Designing a minibinder against a dinitrogenase cofactor biosynthesis domain

The target is the dinitrogenase iron-molybdenum cofactor biosynthesis domain-containing protein from Methanosarcinaceae.

Target sequence: MSKMKICVTTKDNGPEAKTDPHFGRCAYFMFLDTDTIQHEFVKNPYAAESQGAGVQAAQYIADQGADMLICGNPGPNAVSVMETAGIRIVKYPEMKATEAVQKFLETNDI

Starting binder sequence: DDEEEEELERILRFVRRAVILLDSFMDDPDADEDARFTLTLFAVIWKRRKRSIRKIVDEEDDDDEESSLRRKIRRYMIILERKLEEFANQ

This is the structural model for those sequences.
């Protein structure tokens, strides 16, 4: 498996963190480096935006260099931003973040 | 080659770090609130990487230093597999 950076949108930043069904208004972004197994939770600064939360979140994730996104349901404009940046999107809402990562890796053989 | 040696050293650091973290966790599971989450991610990633790492470390090599690194990695892989099995049964 090559080095990659995975972003997971999560409902919290604890040891039992679950994926958030919301994308642009998710509570946290978890970034995982598969080479070092270092992870970091970042509170989503766009969760309270009156408009454009999804597009702003998508741009932020792209700027952080994510290769993959495990998330809830992004809108079409957010999807366009992430696809243009080469980010692969997988929708696994309401799942432990560790299980979501496992399922993605097993299913997508990267 | 220097690129191959660097890759072997990265692999050695990866497996060694995982063993150390597993030992620390089994000794005191509550000392680090993030340890179980981190080790679960290690187990997931290791499951995908171990086959490719096995191929790399099983290659025959004329370089004594690279052969030494491969032997160290193979030893750590045996230890790591046992400790990950113990972790999964927690």
């Amino acid at each position: 498996m090559s080095k990659m950076k995975i972003c997971v949108t999560t409902k919290d930043n604890g040891p039992e963190a679950k994926t958030d069904p919301h994308f642009g208004r998710c509570a946290y972004f978890m970034f995982l480096d598969t080479d070092t197994i270092q992870h970091e939770f970042v509170k989503n600064p766009y969760a309270a935006e009156s408009q454009g939360a999804g597009v702003q979140a998508a741009q932020y994730i792209a700027d952080q260099g994510a290769d993959m996104l495990i998330c809830g349901n992004p809108g079409p404009n957010a999807v366009s931003v992430m696809e243009t940046a080469g980010i692969r999107i997988v929708k696994y809402p309401e799942m432990k973040a560790t299980e979501a990562v496992q399922k993605f890796l097993e299913t997508n053989d990267i | 080659d220097d690129e191959e040696e660097e890759e072997l050293e990265r692999i050695l650091r990866f497996v060694r770090r995982a063993v150390i973290l597993l030992d620390s966790f089994m000794d005191d599971p509550d000392a680090d609130e993030d340890a179980r989450f981190t080790l679960t991610l290690f187990a997931v990633i290791w499951k995908r990487r171990k086959r490719s790492i096995r191929k790399i470390v099983d290659e025959e090599d004329d370089d004594d230093e690279e052969s030494s690194l491969r032997r160290k990695i193979r030893r750590y892989m045996i230890i790591l597999e046992r400790k990950l099995e113990e972790f999964a049964n927690q």

All structures and binding effects described here are computed predictions, and none is a laboratory measurement.

The first mutant is V44I, in the binder's second helix. The starting design has no reliable placement on the target, so we cannot say what V44 touches. V44I likely favors complex formation, and this mutant becomes the template, the best design so far, on which further mutations are made. I44 rests against T98 and Q102 in a target helix. Isoleucine is one carbon larger than valine, and that extra reach may help seat one helix against the other.

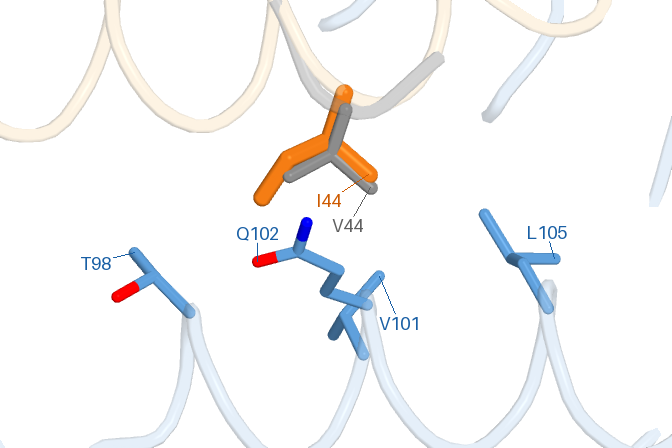
V44I beside target T98, V101, Q102 and L105, with the old side chain gray, the new one orange and target residues blue. Dashes in these pictures mark polar contacts in a single prediction; only those that persist from model to model count as bonds in the text.

Next comes F14W+R17T, in the binder's first helix. F14 lies against target I37, while R17 only grazes target T36. The model output for this pair is essentially unaltered binding, so the template stays. W14 contacts target D35 and T36 and hydrogen bonds to the T36 backbone, and T17 brushes I37. Binder R49, however, loses its salt bridge and hydrogen bond to target D35, so gains and losses may cancel.

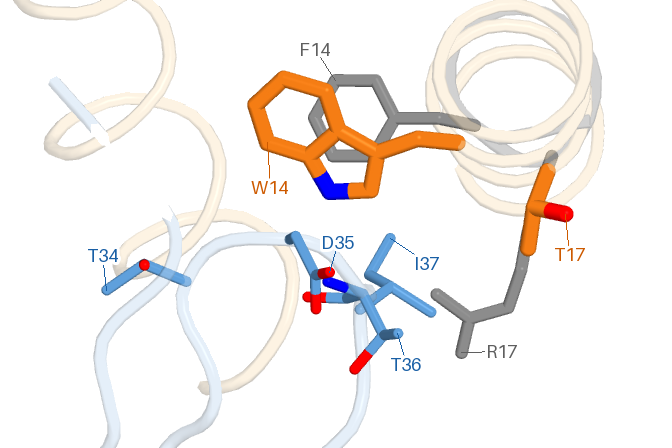
F14W+R17T with target T34, D35, T36 and I37.

F14E+F37Y+R49Y replaces three interface residues. Binder F14 touches target I37, and binder F37, in the second helix, covers target P15, M30, H39, F41, A97 and T98. Binder R49 touches target M1 and bonds to D35. The combination seems unfavorable to predicted binding and is dropped. The mutant has no dependable docked position, so there are no new contacts to read. A carboxylate near target I37, a hydroxyl on a largely nonpolar patch or the lost salt bridge could each be responsible.

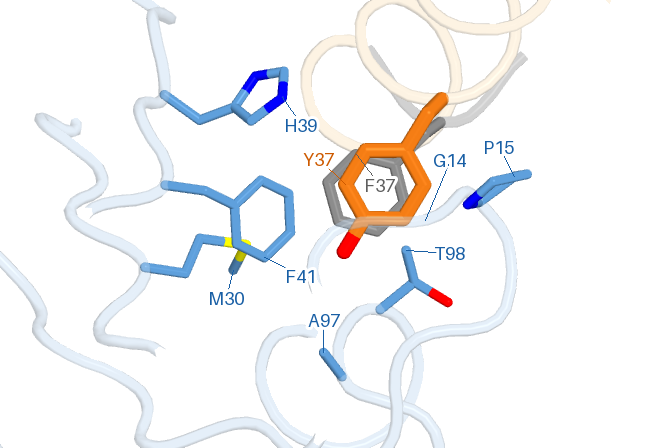
F37Y with target G14, P15, M30, H39, F41, A97 and T98.

In E33G+R48S+S52Q, the binder's loop residue E33 starts out just grazing target P15. In the second helix, R48 contacts target L105, hydrogen bonds to its backbone and pairs with D109, while S52 has no steady partner. With these mutations the binder plausibly binds better in the model, and all three enter the template. S48 still touches L105, but G33 and Q52 hold no lasting contact. Elsewhere, binder E7 and D34 gain hydrogen bonds to target M1 and H39, and I44 reaches target V101. A more flexible loop or a smaller residue at 48 may let the binder settle differently, though we cannot credit any one mutation.

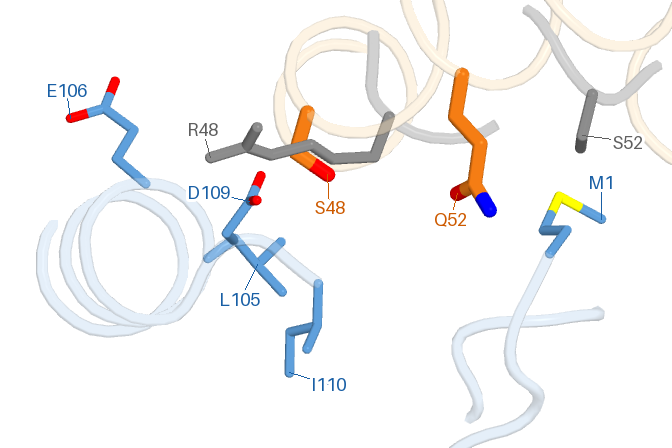
R48S+S52Q with target M1, L105, E106, D109 and I110.

Now take R10Q+F37L+I44L. Binder R10, in the first helix, lightly touches target M1 and D35. F37 covers target P15, M30, H39, F41 and T98, and I44 meets target T98, V101 and Q102. Engineered into the template, these mutations roughly preserve predicted binding, and they are not kept. Q10 grazes M1, L37 retains only H39 and F41, and L44 retains T98 and Q102. Leucine appears tolerable at both sites, perhaps helped by new contacts from binder R17 and L21 to target I37.

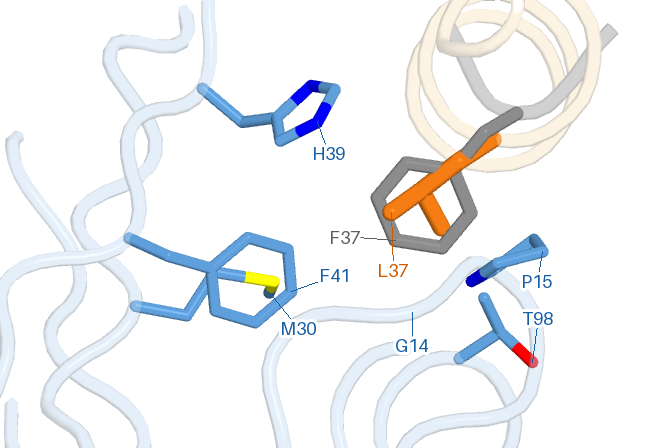
F37L with target G14, P15, M30, H39, F41 and T98.

K47S changes a lysine in the binder's second helix that forms a salt bridge with target E106. It likely leaves complex formation about the same, and the template keeps K47. S47 makes no persistent target contact. Salt bridges exposed to water often contribute little, because water solvates the separate charges well, and this may be such a case.

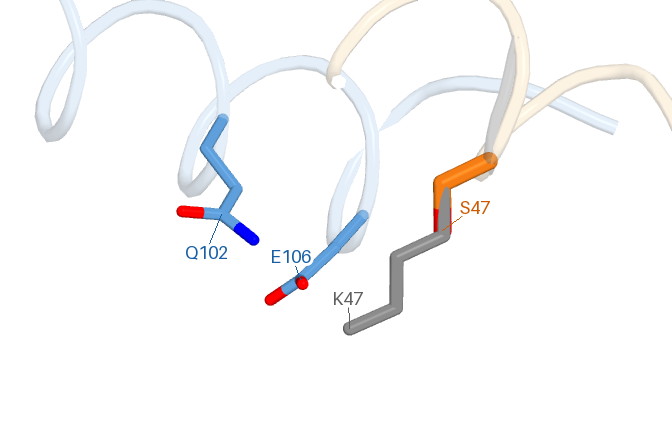
K47S with target Q102 and E106.

I11A shortens a side chain in the binder's first helix that leans on target M1. The model reports little change in binding, and the template is unchanged. A11 hardly reaches M1, and the contacts from binder E7 to target M1 and binder S48 to target L105 disappear. A chain's first residue is often mobile, which may explain why this packing seems dispensable.

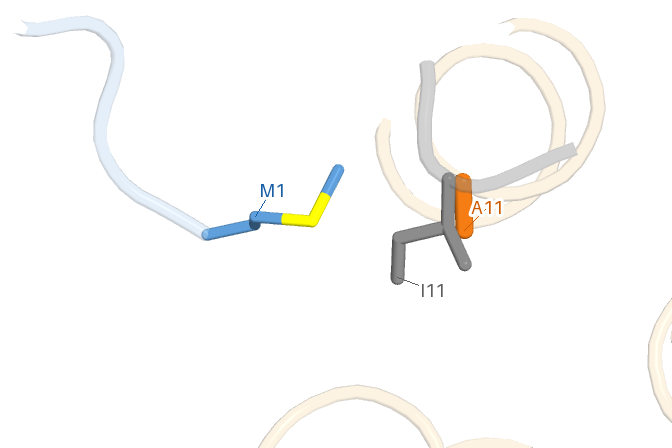
I11A with target M1.

The next mutant is R10E+F14W+F37L. Binder R10 skims target M1 and D35, F14 lies against target M1 and I37, and F37 spans target P15, M30, H39, F41 and T98. Placed in the template, this set seems favorable to predicted binding, and it is carried forward. E10 lightly touches target M1 and K3, and L37 contacts P15, H39 and F41. W14 packs against M1, D35 and I37 and hydrogen bonds to the D35 backbone. Binder R17 also gains a salt bridge to D35. Tryptophan offers a broad face plus an NH donor, which may suit this loop. Yet F14W and F37L each appeared earlier in neutral mutants, so the gain may depend on R10E or on the combination.

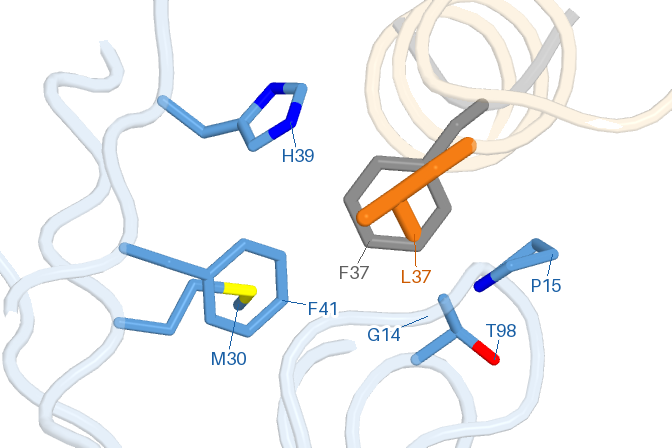
F37L with target G14, P15, M30, H39, F41 and T98.

Consider W14L+L21R+I45F. Binder W14 has the contacts just described, and L21, farther along the first helix, touches target I37. In the second helix, I45 sits against target L32, T34 and I37. This mutant plausibly binds worse, according to the model, and is set aside. L14 keeps only I37, and R21 hydrogen bonds to the I37 backbone. F45 leaves L32 and I37, touching target S2, M4, T34 and L105. Losing the tryptophan's hydrogen bond, or crowding position 45 with a ring, could account for the decline.

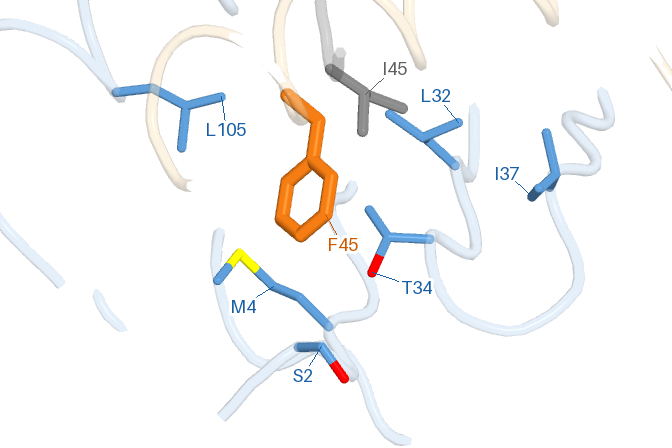
I45F with target S2, M4, L32, T34, I37 and L105.

I45S+R51K alters the binder's second helix, where I45 contacts target L32, T34 and I37, and R51 has only glancing contact with target L105, E106 and D109. The pair is predicted to loosen binding greatly and is discarded. The binder can no longer be placed with confidence. R51K conserves charge at a marginal contact, so the likelier cause is I45S, which puts a small polar group at a hydrophobic site.

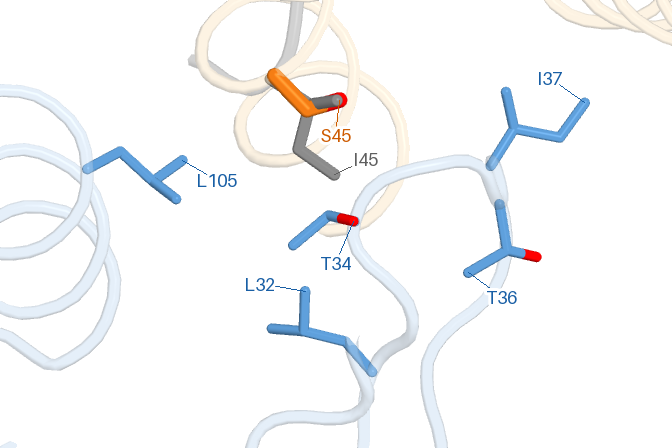
I45S with target L32, T34, T36, I37 and L105.

L21R is now made alone, replacing the binder leucine that rests on target I37. It likely favors complex formation, and it joins the template. R21 hydrogen bonds to the I37 backbone and lies along Q38, both in a target strand. Arginine's long chain can pack while its tip donates hydrogen bonds, which probably suits this spot. The result also suggests that W14L, I45F or both caused the decline in the earlier triple mutant.

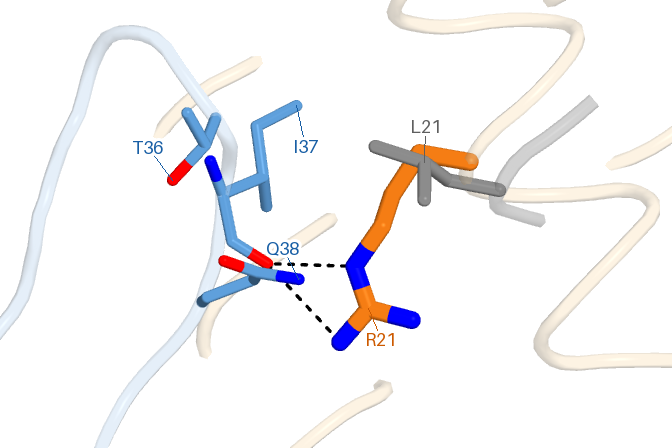
L21R with target T36, I37 and Q38.

In I11A+R17H, the outgoing binder residues are I11, which touches target M1, and R17, which pairs with target D35. The model output is improved binding, and both mutations are adopted. A11 has no steady contact, while H17 packs against target T36 and hydrogen bonds to its backbone. Binder R13 takes over the salt bridge to D35, although binder E10 now sits near that same negative charge. Since I11A alone was neutral in an earlier template, R17H is the likelier contributor, perhaps by adding a backbone bond while D35 stays paired.

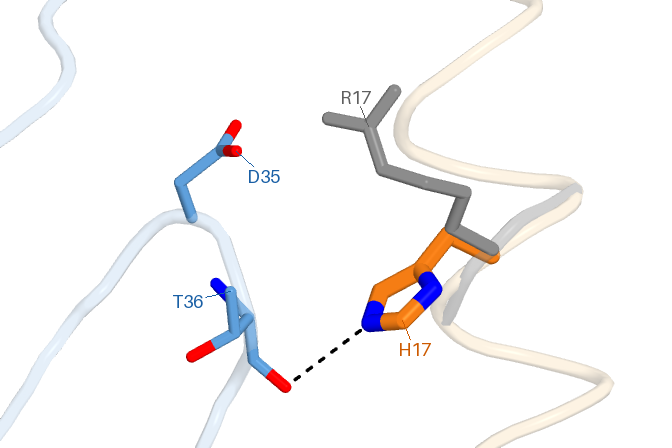
R17H with target D35 and T36.

D34W+I45V+I53M involves the binder's loop and second helix. D34 sits against target P15, I45 against target L32, T34 and I37, and I53 against target M1. The set appears strongly unfavorable to predicted binding and is not retained. W34 contacts target N13, G14 and F41, M53 still touches M1, and V45 keeps only T34. Binder H17 loses its bond to target T36, and binder R36 leaves target P15. Valine may be too short for its site, but the bulky tryptophan is also a suspect.

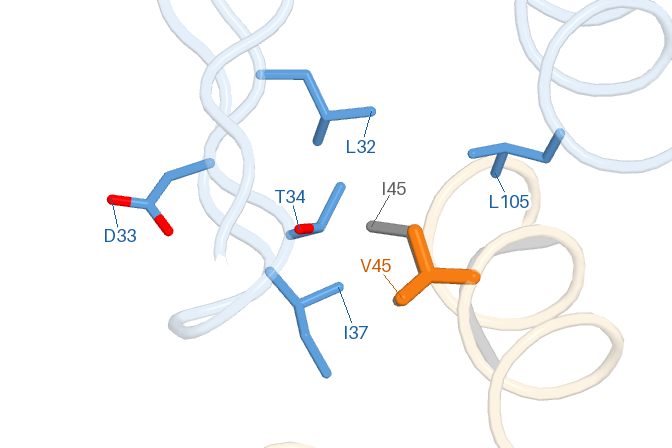
I45V with target L32, D33, T34, I37 and L105.

R49K exchanges one positive residue for another. Binder R49 touches target M1 and hydrogen bonds to both T34 and the S2 backbone. With lysine in place, the binder plausibly binds worse in the model, so R49 stays. K49 keeps the M1 contact and the S2 bond but merely touches T34, and the salt bridge from binder R13 to target D35 is lost. Charge alone seems insufficient: arginine's branched tip can span two acceptors more readily than lysine's single amino group.

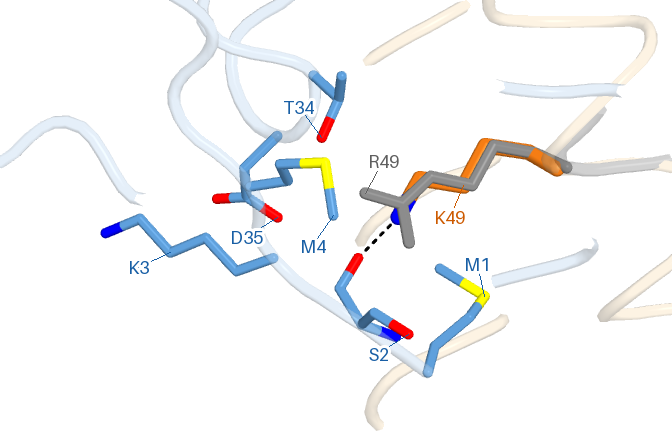
R49K with target M1, S2, K3, M4, T34 and D35.

In H17T+A31R+D34W, binder H17 begins packed against and bonded to target T36. In the binder's loop, A31 has no regular partner and D34 touches target P15. These mutations sharply loosen predicted binding, and the template is left as it was. Neither T17 nor R31 holds a target contact, W34 only brushes target N13, and binder R36 again leaves P15. Both the lost histidine bond and a disturbed loop could contribute.

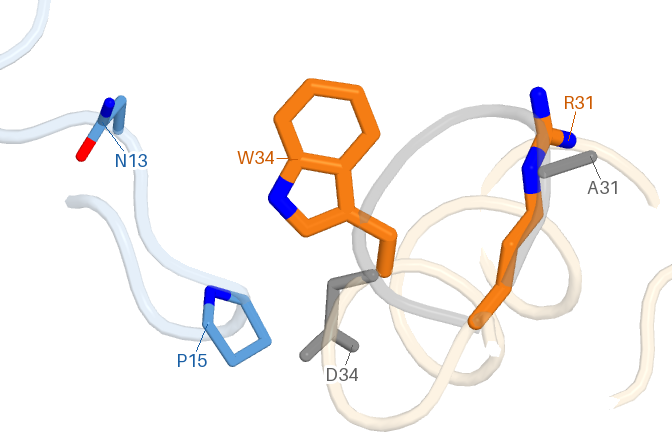
D34W+A31R with target N13 and P15.

D30E+D34W+R82A changes binder D34, which rests on target P15, along with loop residue D30 and third-helix residue R82, neither of which steadily touches the target. It likely disfavors complex formation by a wide margin, and it is dropped. E30 and A82 gain no contacts. W34 packs against target N13, G14 and P15 and hydrogen bonds to the N13 backbone, yet binder R36 loses P15 once more. D34W is never tested alone, but all three mutants carrying it fare far worse, whatever contacts the tryptophan makes. Aspartate often stabilizes the start of a helix, so replacing it may distort the junction with the binder's second helix.

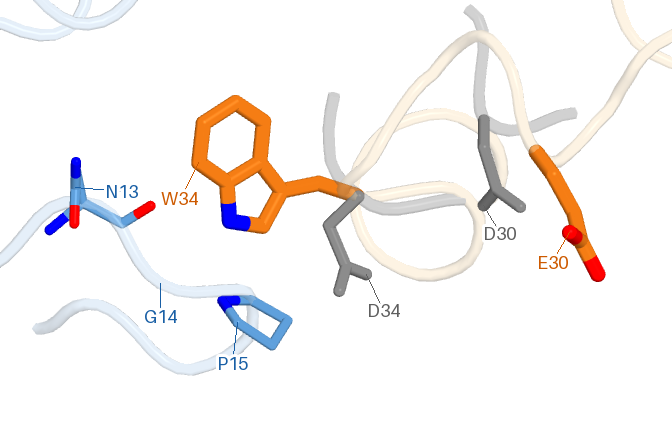
D34W+D30E with target N13, G14 and P15.

R21L restores the binder's original leucine in place of the arginine that bonds to the backbone of target I37 and lies along Q38. The model gives impaired binding, and R21 is retained. L21 simply touches I37, without the hydrogen bond or the Q38 contact. This mirrors the L21R result and supports the idea that the site rewards a long hydrogen bond donor.

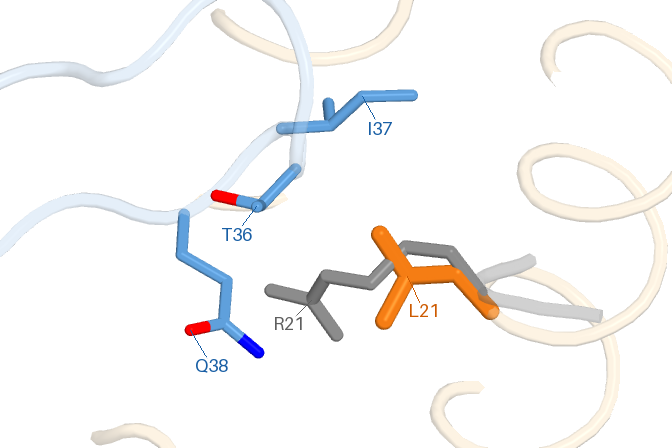
R21L with target T36, I37 and Q38.

The best design overall is therefore the template reached with I11A+R17H. It carries R10E+I11A+F14W+R17H+L21R+E33G+F37L+V44I+R48S+S52Q, has a confidently modelled interface, and is predicted to bind far better than the starting design.

Final binder sequence: DDEEEEELEEALRWVRHAVIRLDSFMDDPDADGDARLTLTLFAIIWKSRKRQIRKIVDEEDDDDEESSLRRKIRRYMIILERKLEEFANQ

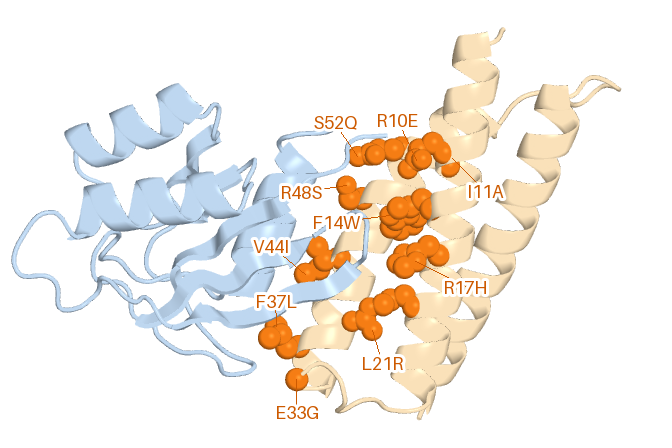
The final complex, with the target pale blue, the binder pale orange and side chains that differ from the start shown as orange spheres.

For this target, the predictions favor a nonpolar core on the binder's second helix. Isoleucine at 45 fits target L32, T34 and I37, and isoleucine at 44 meets target T98 and Q102, with leucine apparently tolerated. Leucine or phenylalanine serves at 37, against target P15, H39 and F41, while binder L41 covers target M30, L32, H39 and T98.

Around that core, the predictions favor side chains that both pack and hydrogen bond to the target's backbone. Binder W14, H17 and R21 do this along target residues 34 to 38, and binder R49 links target S2 and T34. The evidence is most direct for the two arginines, each tested by single mutations. The salt bridge at binder 47 and the packing at binder 11 appear optional.

The changes to avoid, by these predictions, are lysine at binder 49 and leucine at 21. On the less certain evidence of combined mutants, the predictions also disfavor tryptophan at 34, glutamate or leucine at 14, and a smaller, polar or aromatic replacement for I45.